A phenylalanine on a helix of signal peptidase II from Cyanophyceae offers a binder an aromatic ring to enclose. A leucine follows it, serine and threonine line the helix further along, and acidic side chains project from a neighboring loop and strand. The structures and binding effects described here all come from models, and none is an experimental measurement.

Target sequence: MSFFSSEKLDKIISDRRLKLEKERQLILKKTQKWLDKYASDYGIKKAYIFGSVTYPNKFHQDSDVDLAVEEINPEKHFLAISLLSTYLEREVDIIKLNQCHFANRICEKGILWMKTP

Starting sequence of the 74-residue minibinder: MFLVEFAAKYGYTLYRELKGGKPPREVRAEFEEFKDIIYEVMENSDDIDDEEKRALRRLLRAIDRRFNRYLRRQ

Co-folded model of the target and the binder:
């Protein structure tokens, strides 16, 4: 409509970005909580959360959660993906750092999780 | 969650076969048959709750994505 001002559009965009940022922070917190409770069951001692969930401007409602691990029990790898994905209600990938061409970037830019001593 | 744990172990077995050199067409055919069986069980069983059905669907997607990623890199 010709009455739809740029100020109203800017506010709608800003409100959506605020809502998405709250969801992004919630997903990060839930991912860390899941790791706190279950990582040892899968042989995970150290992980990096990476990808769009770590960037406010790139996160949206359908964004995946990406996790890079140094080690994971290979027999339980698919189970970990399935259960974390179910808990977060969104797609999850878990990759091994030693099989990733951009591991240095993940270690530099990712959000570190470590098992508490 | 007995079925999702069983299915995850089977998916790992298929992935090991693929990495061990079994022809990709054969592994894909086995995986497609496995998916059909799991969907049939989910559709016809009252003993599987909705949470386990959701986990099974996400598991099957995770296995499929891993197979596709491996095959793309070969």
């Amino acid at each position: 409509m010709s009455f739809f001002s740029s100020e109203k559009l800017d506010k709608i965009i800003s409100d959506r970005r605020l809502k998405l940022e709250k969801e992004r922070q919630l997903i990060l917190k839930k991912t860390q909580k899941w790791l706190d409770k279950y990582a040892s069951d899968y042989g995970i001692k150290k992980a990096y959360i990476f990808g769009s969930v770590t960037y406010p401007n790139k996160f949206h409602q359908d964004s995946d959660v990406d996790l890079a691990v140094e080690e994971i029990n290979p027999e339980k790898h698919f189970l970990a993906i399935s259960l974390l994905s179910t808990y977060l209600e969104r797609e999850v990938d878990i990759i091994k750092l030693n099989q990733c061409h951009f591991a240095n970037r993940i270690c530099e830019k990712g959000i570190l999780w470590m098992k508490t001593p | 969650m007995f079925l999702v744990e069983f299915a995850a172990k089977y998916g790992y077995t298929l992935y090991r076969e693929l990495k061990g050199g079994k022809p990709p067409r054969e592994v894909r055919a086995e995986f497609e048959e496995f998916k059909d069986i799991i969907y049939e069980v989910m559709e016809n069983s009252d003993d599987i709750d909705d949470e386990e059905k959701r986990a099974l669907r996400r598991l099957l997607r995770a296995i499929d994505r891993r197979f596709n990623r491996y095959l793309r890199r070969q």

The binder approaches with helices 1 and 3. Mutations always refer to the binder, and the residues they touch belong to the target. Each design is compared with the parent, the best sequence up to that point.

The first mutation is R58K, in helix 3. The binder's Arg58 lies across Ser85, Thr86, Glu89 and Arg90, hydrogen-bonds to Ser85 and the Arg90 backbone, and forms a salt bridge with Glu91. Predicted binding is weaker. Lysine keeps the salt bridge but loses the hydrogen bonds and rests only on Ser82 and Ser85. Charge alone seems a poor substitute for arginine's broad, flat end.

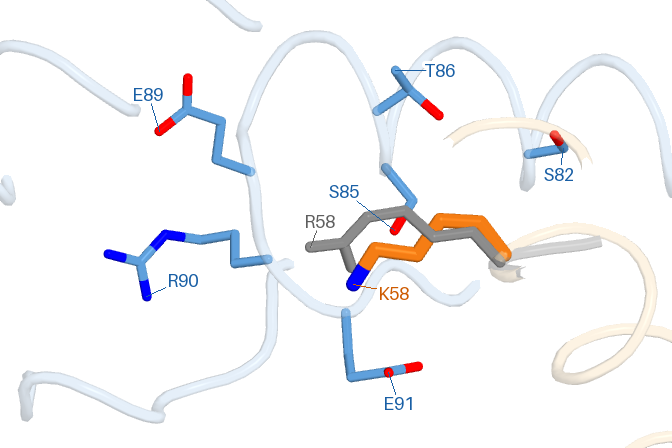
R58K beside target Ser85, Thr86, Arg90 and Glu91, with the old side chain gray, the new one orange and the target's residues blue. Each close-up shows one of several predicted models, with close polar atoms joined by dashes; the text follows the consensus of the predictions, so the two can differ.

Y10Q replaces a helix 1 tyrosine that has no lasting contact with the target. The calculation favors it, and it becomes the parent. Glutamine makes no steady contact either, so the interface does not explain the gain.

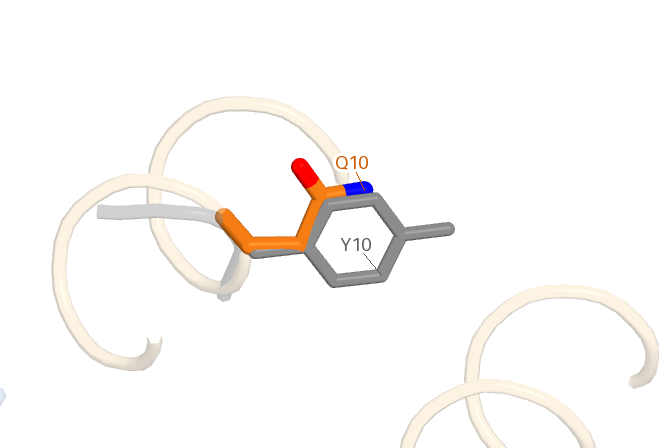
Y10Q, with no target residue near enough to draw.

E51Q+R58T+R65V changes three helix 3 residues: Glu51, which grazes Thr86; Arg58; and Arg65, which pairs with the target's Asp64 and Glu91. The design scores far below the parent. Gln51 settles against Thr86, but Thr58 reaches only Ser82 and Ser85, and Val65 makes no steady contact. Withdrawing from the target's acidic loop probably contributes, though the mutations cannot be judged separately.

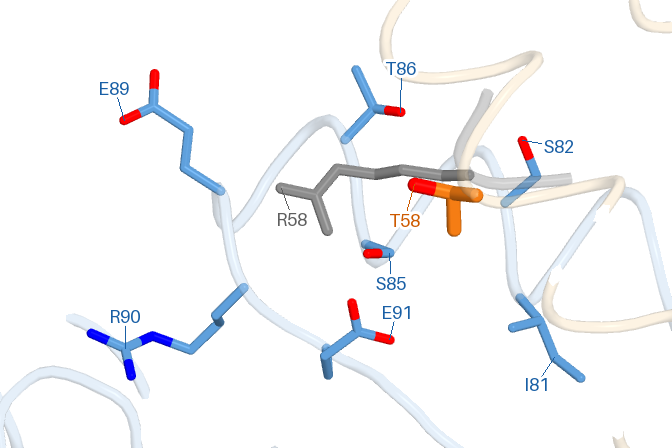
R58T near target Ser82, Ser85 and Glu91.

In helix 1, E5H+A8G+Y12M alters Glu5 and Ala8, both against Leu79, and Tyr12, against Pro74 and Glu75. This combination is strongly disfavored by the calculation. His5 stays on Leu79 and Met12 meets Pro74, His77 and Phe78, but Gly8 leaves Leu79 and only brushes Phe78. Glycine removes a methyl group and tends to destabilize helices, which may be part of the cost.

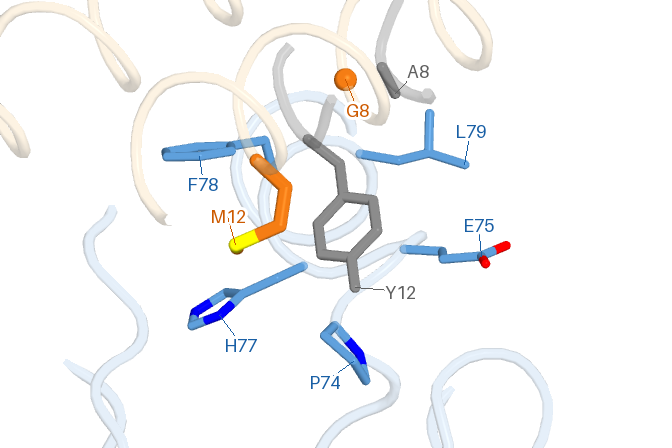
Y12M and A8G near target Pro74, Phe78 and Leu79.

G11L+R58T+R69K combines threonine at 58 with changes to Gly11, which grazes Phe78, and Arg69, which pairs with Asp93. Predicted binding is much weaker. Leu11 adds little contact, Lys69 loses the salt bridge, and Thr58 again falls short of the loop. The shared threonine is a plausible culprit in both designs, although it is never tested alone.

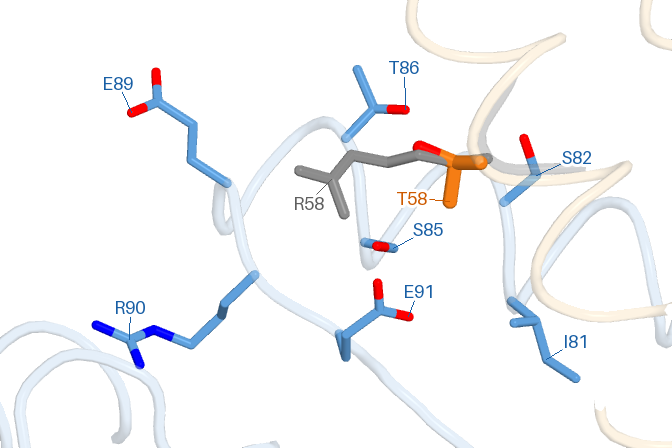
R58T with target Ser85, Thr86 and Arg90.

A55L enlarges a helix 3 alanine that has a backbone hydrogen bond with Ser82. The result is far inferior by the score. Leucine keeps that bond and adds contact with Leu83 and Thr86, yet the binder loses its Glu5 contact with Leu79, its Arg58 salt bridge and its Arg66 bond to His77. Extra bulk where the helices pass closely probably shifts the whole binder, so a local gain can cost contacts elsewhere.

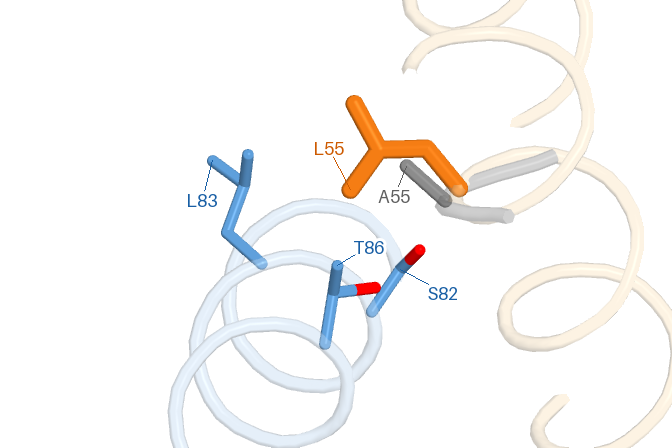
A55L beside target Ser82, Leu83 and Thr86.

Y12S removes the ring that rests on Pro74 and Glu75. The design scores below the parent. Serine hydrogen-bonds to the Pro74 backbone, and the binder's Arg16 pairs with Glu75. In this parent, these exposed polar interactions apparently do not repay the lost nonpolar contact.

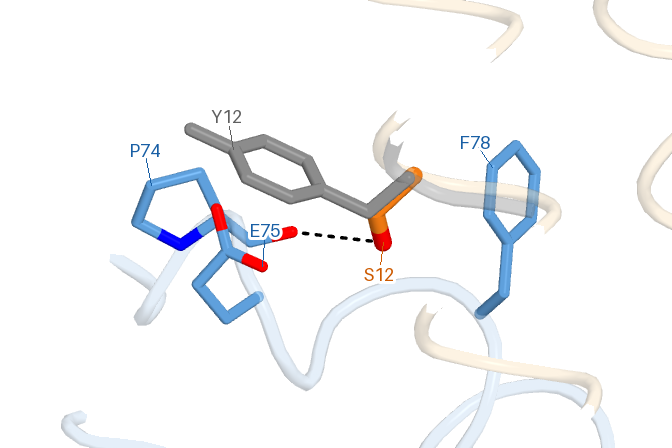
Y12S near target Pro74, Glu75 and Phe78.

G11L+Y12F+R58L+A62S revisits Gly11, Tyr12 and Arg58 and also changes Ala62, which sits against Ile81. The calculation disfavors it by a wide margin. Leu11 and Phe12 both reach Phe78, but Leu58 covers Ser85, Thr86 and Arg90 without hydrogen bonds or contact with Glu91. Ser62 trades Ile81 for a bond to the Val92 backbone. The losses along helix 3 may outweigh the added cover on Phe78.

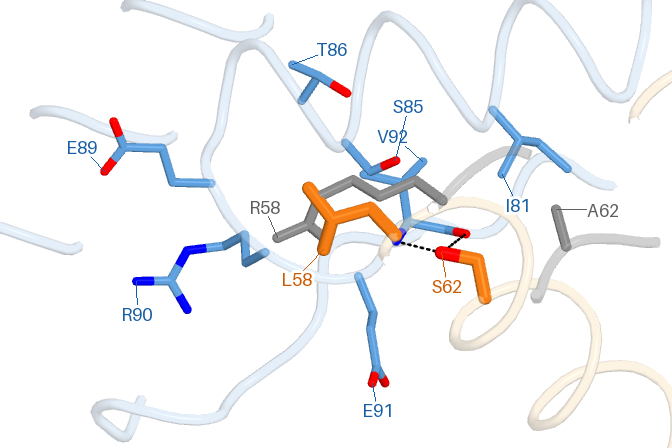
R58L and A62S near target Ile81, Ser85, Arg90 and Val92.

F2K+R58W+L71I exchanges Arg58, with its network around Ser85 and Glu91, and two residues without steady target contacts. Predicted binding is stronger, and this design is the new parent. Trp58 spreads over Ser85, Thr86, Arg90 and Glu91, and the binder's Arg65 gains a hydrogen bond to the Val92 backbone. A broad ring appears able to replace the charge at 58, though Lys2 and Ile71, still out of contact, may share the credit.

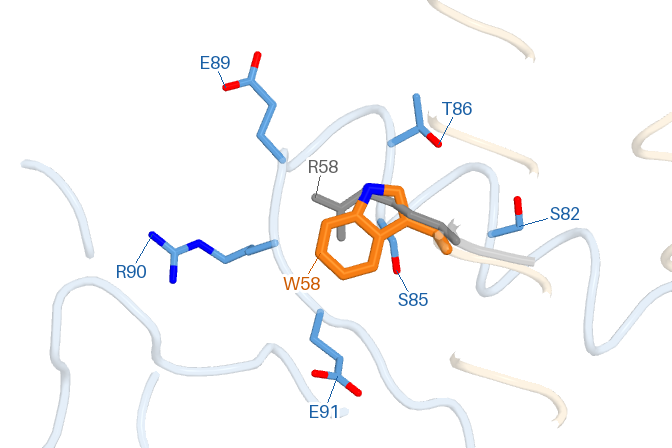
R58W with target Ser85, Thr86, Arg90 and Glu91.

I63R puts a charged side chain in place of a helix 3 isoleucine that rests against Phe78. It scores far below the parent, and the model cannot place the binder reliably. There are no new contacts to interpret, but burying a long, charged group in this nonpolar spot is likely to be costly.

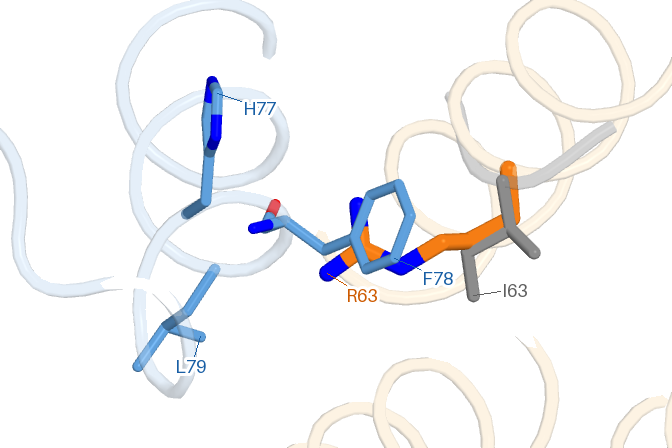
I63R laid onto the parent's pose, near target His77, Phe78 and Leu79.

E5L+Y12W+R66K changes Glu5 on Leu79, Tyr12 on Pro74 and Glu75, and Arg66, which touches Phe78 and hydrogen-bonds to His77. The design is inferior by the score. Leu5 only skims Leu79, while Trp12 reaches His77 and Phe78. Lys66 gives up His77 but engages Asp93 and the Ile94 backbone, and the binder's Arg65 loses its bond to Val92. These mixed exchanges point to no single cause.

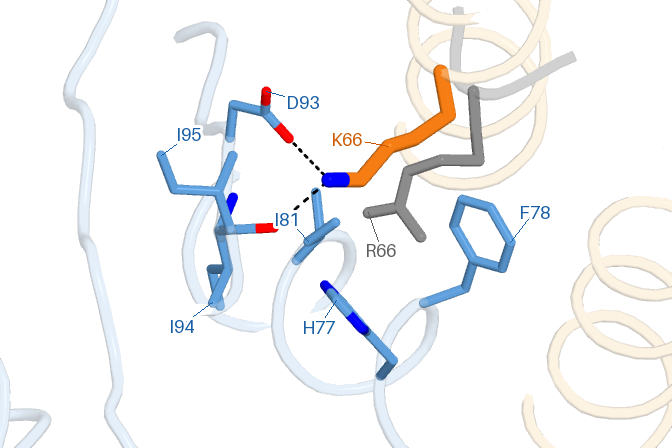
R66K near target His77, Phe78, Asp93 and Ile94.

E5K+Y15H+R61K+R65K alters Glu5 on Leu79, Tyr15 at the edge of Phe78, and two arginines that pair with Glu91; Arg65 also engages Val92 and Asp93. Predicted binding is about the same, and the parent is kept. Lys5 and His15 preserve the old contacts, and both helix 3 lysines pair with Glu91, although Lys65 lets go of Val92 and Asp93. Positive charge may be enough at 61 and 65.

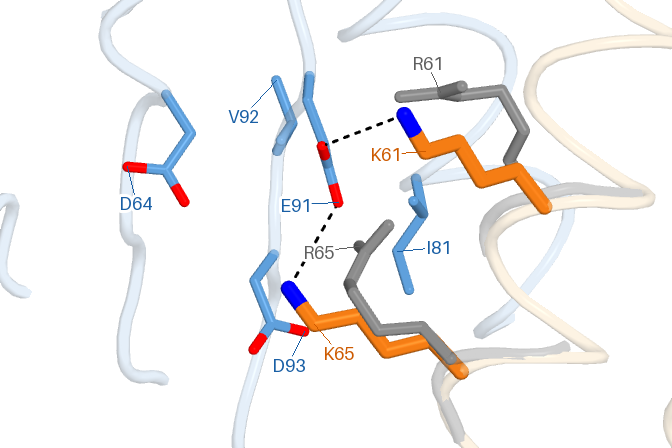
R65K and R61K near target Glu91, Val92 and Asp93.

R16S+E40D+L59A+R66A changes two residues without steady contacts, along with Leu59, on Phe78 and Ser82, and Arg66, on His77 and Phe78. It scores about level with the parent, which stays. Ala59 only grazes Ser82, and Ala66 keeps Phe78 but loses the hydrogen bond. The binder's Ala8 now meets Phe78 and its Trp58 meets Ser82, so neighbors may compensate for the shortened side chains.

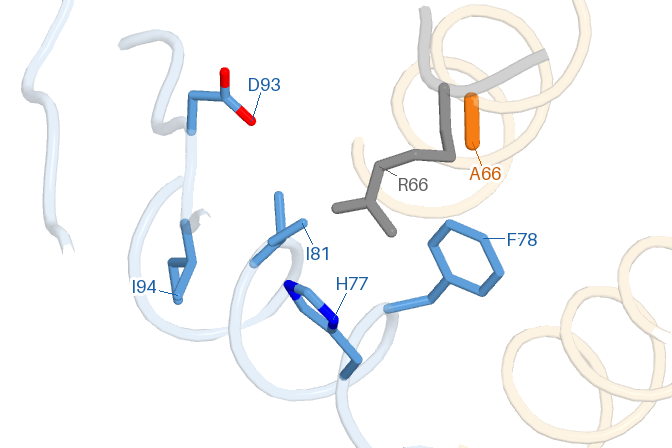
R66A near target His77, Phe78 and Asp93.

E5R+K9L+Y12A+W58Y replaces Glu5 on Leu79, the noncontacting Lys9, Tyr12 on Pro74 and Glu75, and Trp58 on the patch from Ser85 to Glu91. The design is superior by the score and becomes the parent. Tyr58 covers the same residues as tryptophan and adds a hydrogen bond to the Arg90 backbone. Arg5 holds Leu79, Leu9 brushes Glu75, Ala12 rests on Glu75, and the binder's Met1 reaches Leu83. Pairing a ring with a hydroxyl at 58 is a plausible advantage, but no mutation is isolated. Position 12 evidently can do without a ring in this setting.

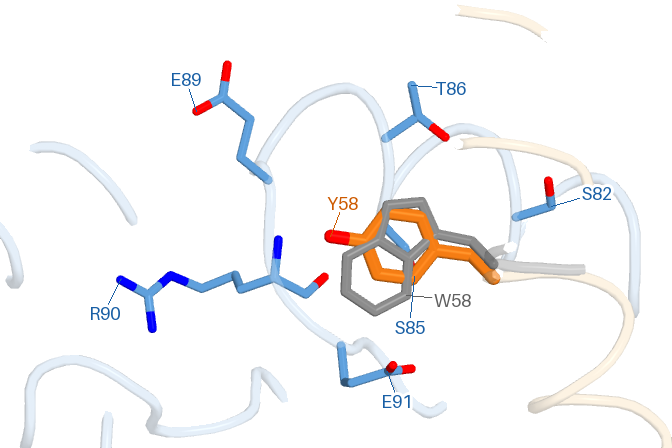
W58Y with target Ser85, Thr86, Arg90 and Glu91.

R69K, now on its own, changes the arginine paired with Asp93. The calculation shows little difference, and Arg69 is retained. Lysine makes no steady contact, suggesting that this peripheral salt bridge is worth little, perhaps because the binder's Arg66 also pairs with Asp93 in this parent.

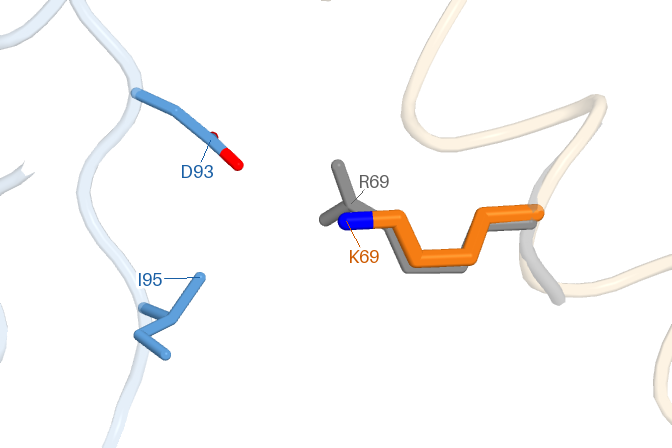
R69K near target Asp93 and Ile95.

R5M+A8Y+Y58T+I63L changes Arg5 on Leu79, Ala8 on Phe78 and Leu79, Tyr58 on the loop, and Ile63 on Phe78. Predicted binding is far weaker, and no dependable arrangement of the complex emerges. Tyrosine may crowd the space at 8, and threonine at 58 again accompanies a large drop, but the causes cannot be separated.

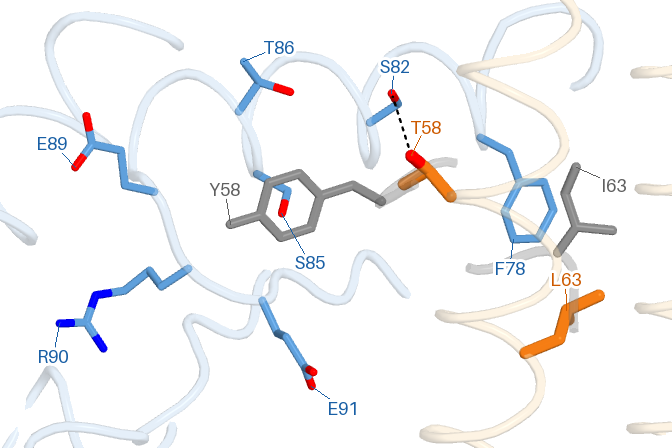
Y58T and I63L near target Phe78, Ser85, Arg90 and Glu91.

A8E+R54Q+L59Y alters Ala8, on Phe78 and Leu79; Arg54, which grazes Thr86; and Leu59, on Phe78 and Ser82. It is heavily disfavored by the calculation, with the binder's position left uncertain. A carboxylate against nonpolar residues and a bulky ring between close helices are both possible reasons.

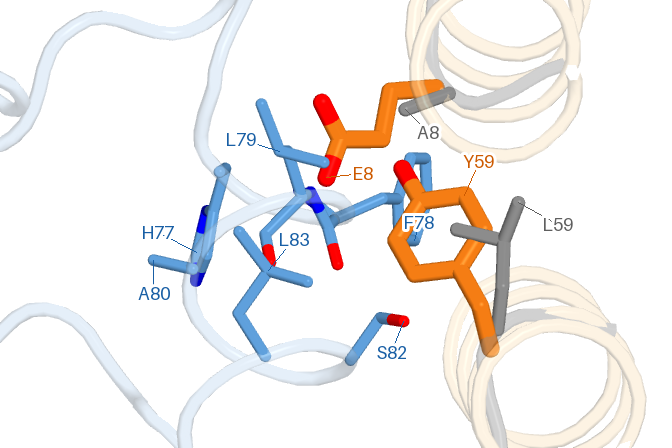
L59Y and A8E laid onto the parent's pose, near target Phe78, Leu79 and Ser82.

R16L+R66W+R69Y removes three arginines. Arg16 skims Glu75, Arg69 pairs with Asp93, and Arg66 engages His77, Phe78, Asp93 and the Ile94 backbone. The design scores below the parent. Trp66 keeps only Phe78, Leu16 and Tyr69 make no steady contact, and the binder's Arg65 takes up Asp93. Earlier designs tolerate the loss of each of these arginines, so the cost may lie in losing them together or in the bulky replacements.

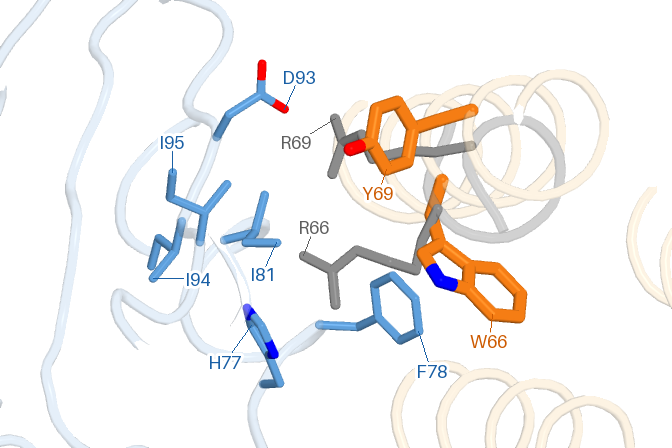
R66W and R69Y near target His77, Phe78, Asp93 and Ile94.

The best design overall is therefore the parent produced by E5R+K9L+Y12A+W58Y. Relative to the start, it carries F2K+E5R+K9L+Y10Q+Y12A+R58Y+L71I. Its predicted binding is far stronger, and its interface is modelled with confidence.

Final sequence: MKLVRFAALQGATLYRELKGGKPPREVRAEFEEFKDIIYEVMENSDDIDDEEKRALRYLLRAIDRRFNRYIRRQ

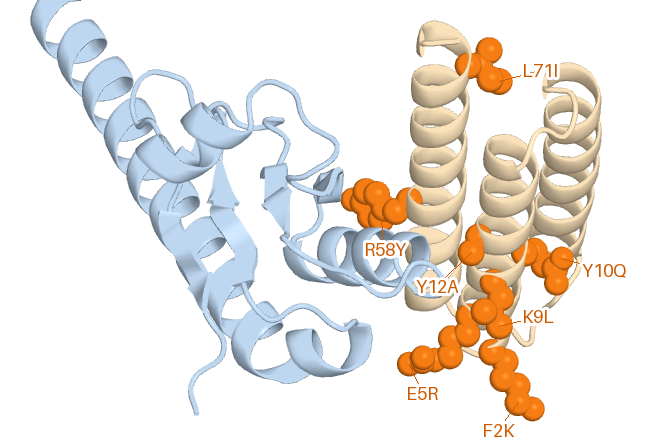
The final complex, with the target pale blue, the binder pale orange and the side chains that differ from the start as orange spheres.

For this target, the predictions favor a close, nonpolar fit around Phe78, Leu79 and Ile81, with alanine at binder positions 8 and 62, isoleucine at 63, and leucine, or perhaps alanine, at 59. Position 55 does best staying small beside Ser82. Position 58 favors a broad side chain that spans Ser85, Thr86, Arg90 and Glu91, with tyrosine in the best design. Basic residues at 61 and 65 suit Glu91, while the arginines at 66 and 69 near Asp93 appear individually replaceable. The predictions argue against lysine or short side chains at 58, bulk at 55 and arginine at 63. Less certainly, because these mutations come only in combinations, they discourage glycine, glutamate or tyrosine at 8, tyrosine at 59, and aromatic rings at both 66 and 69.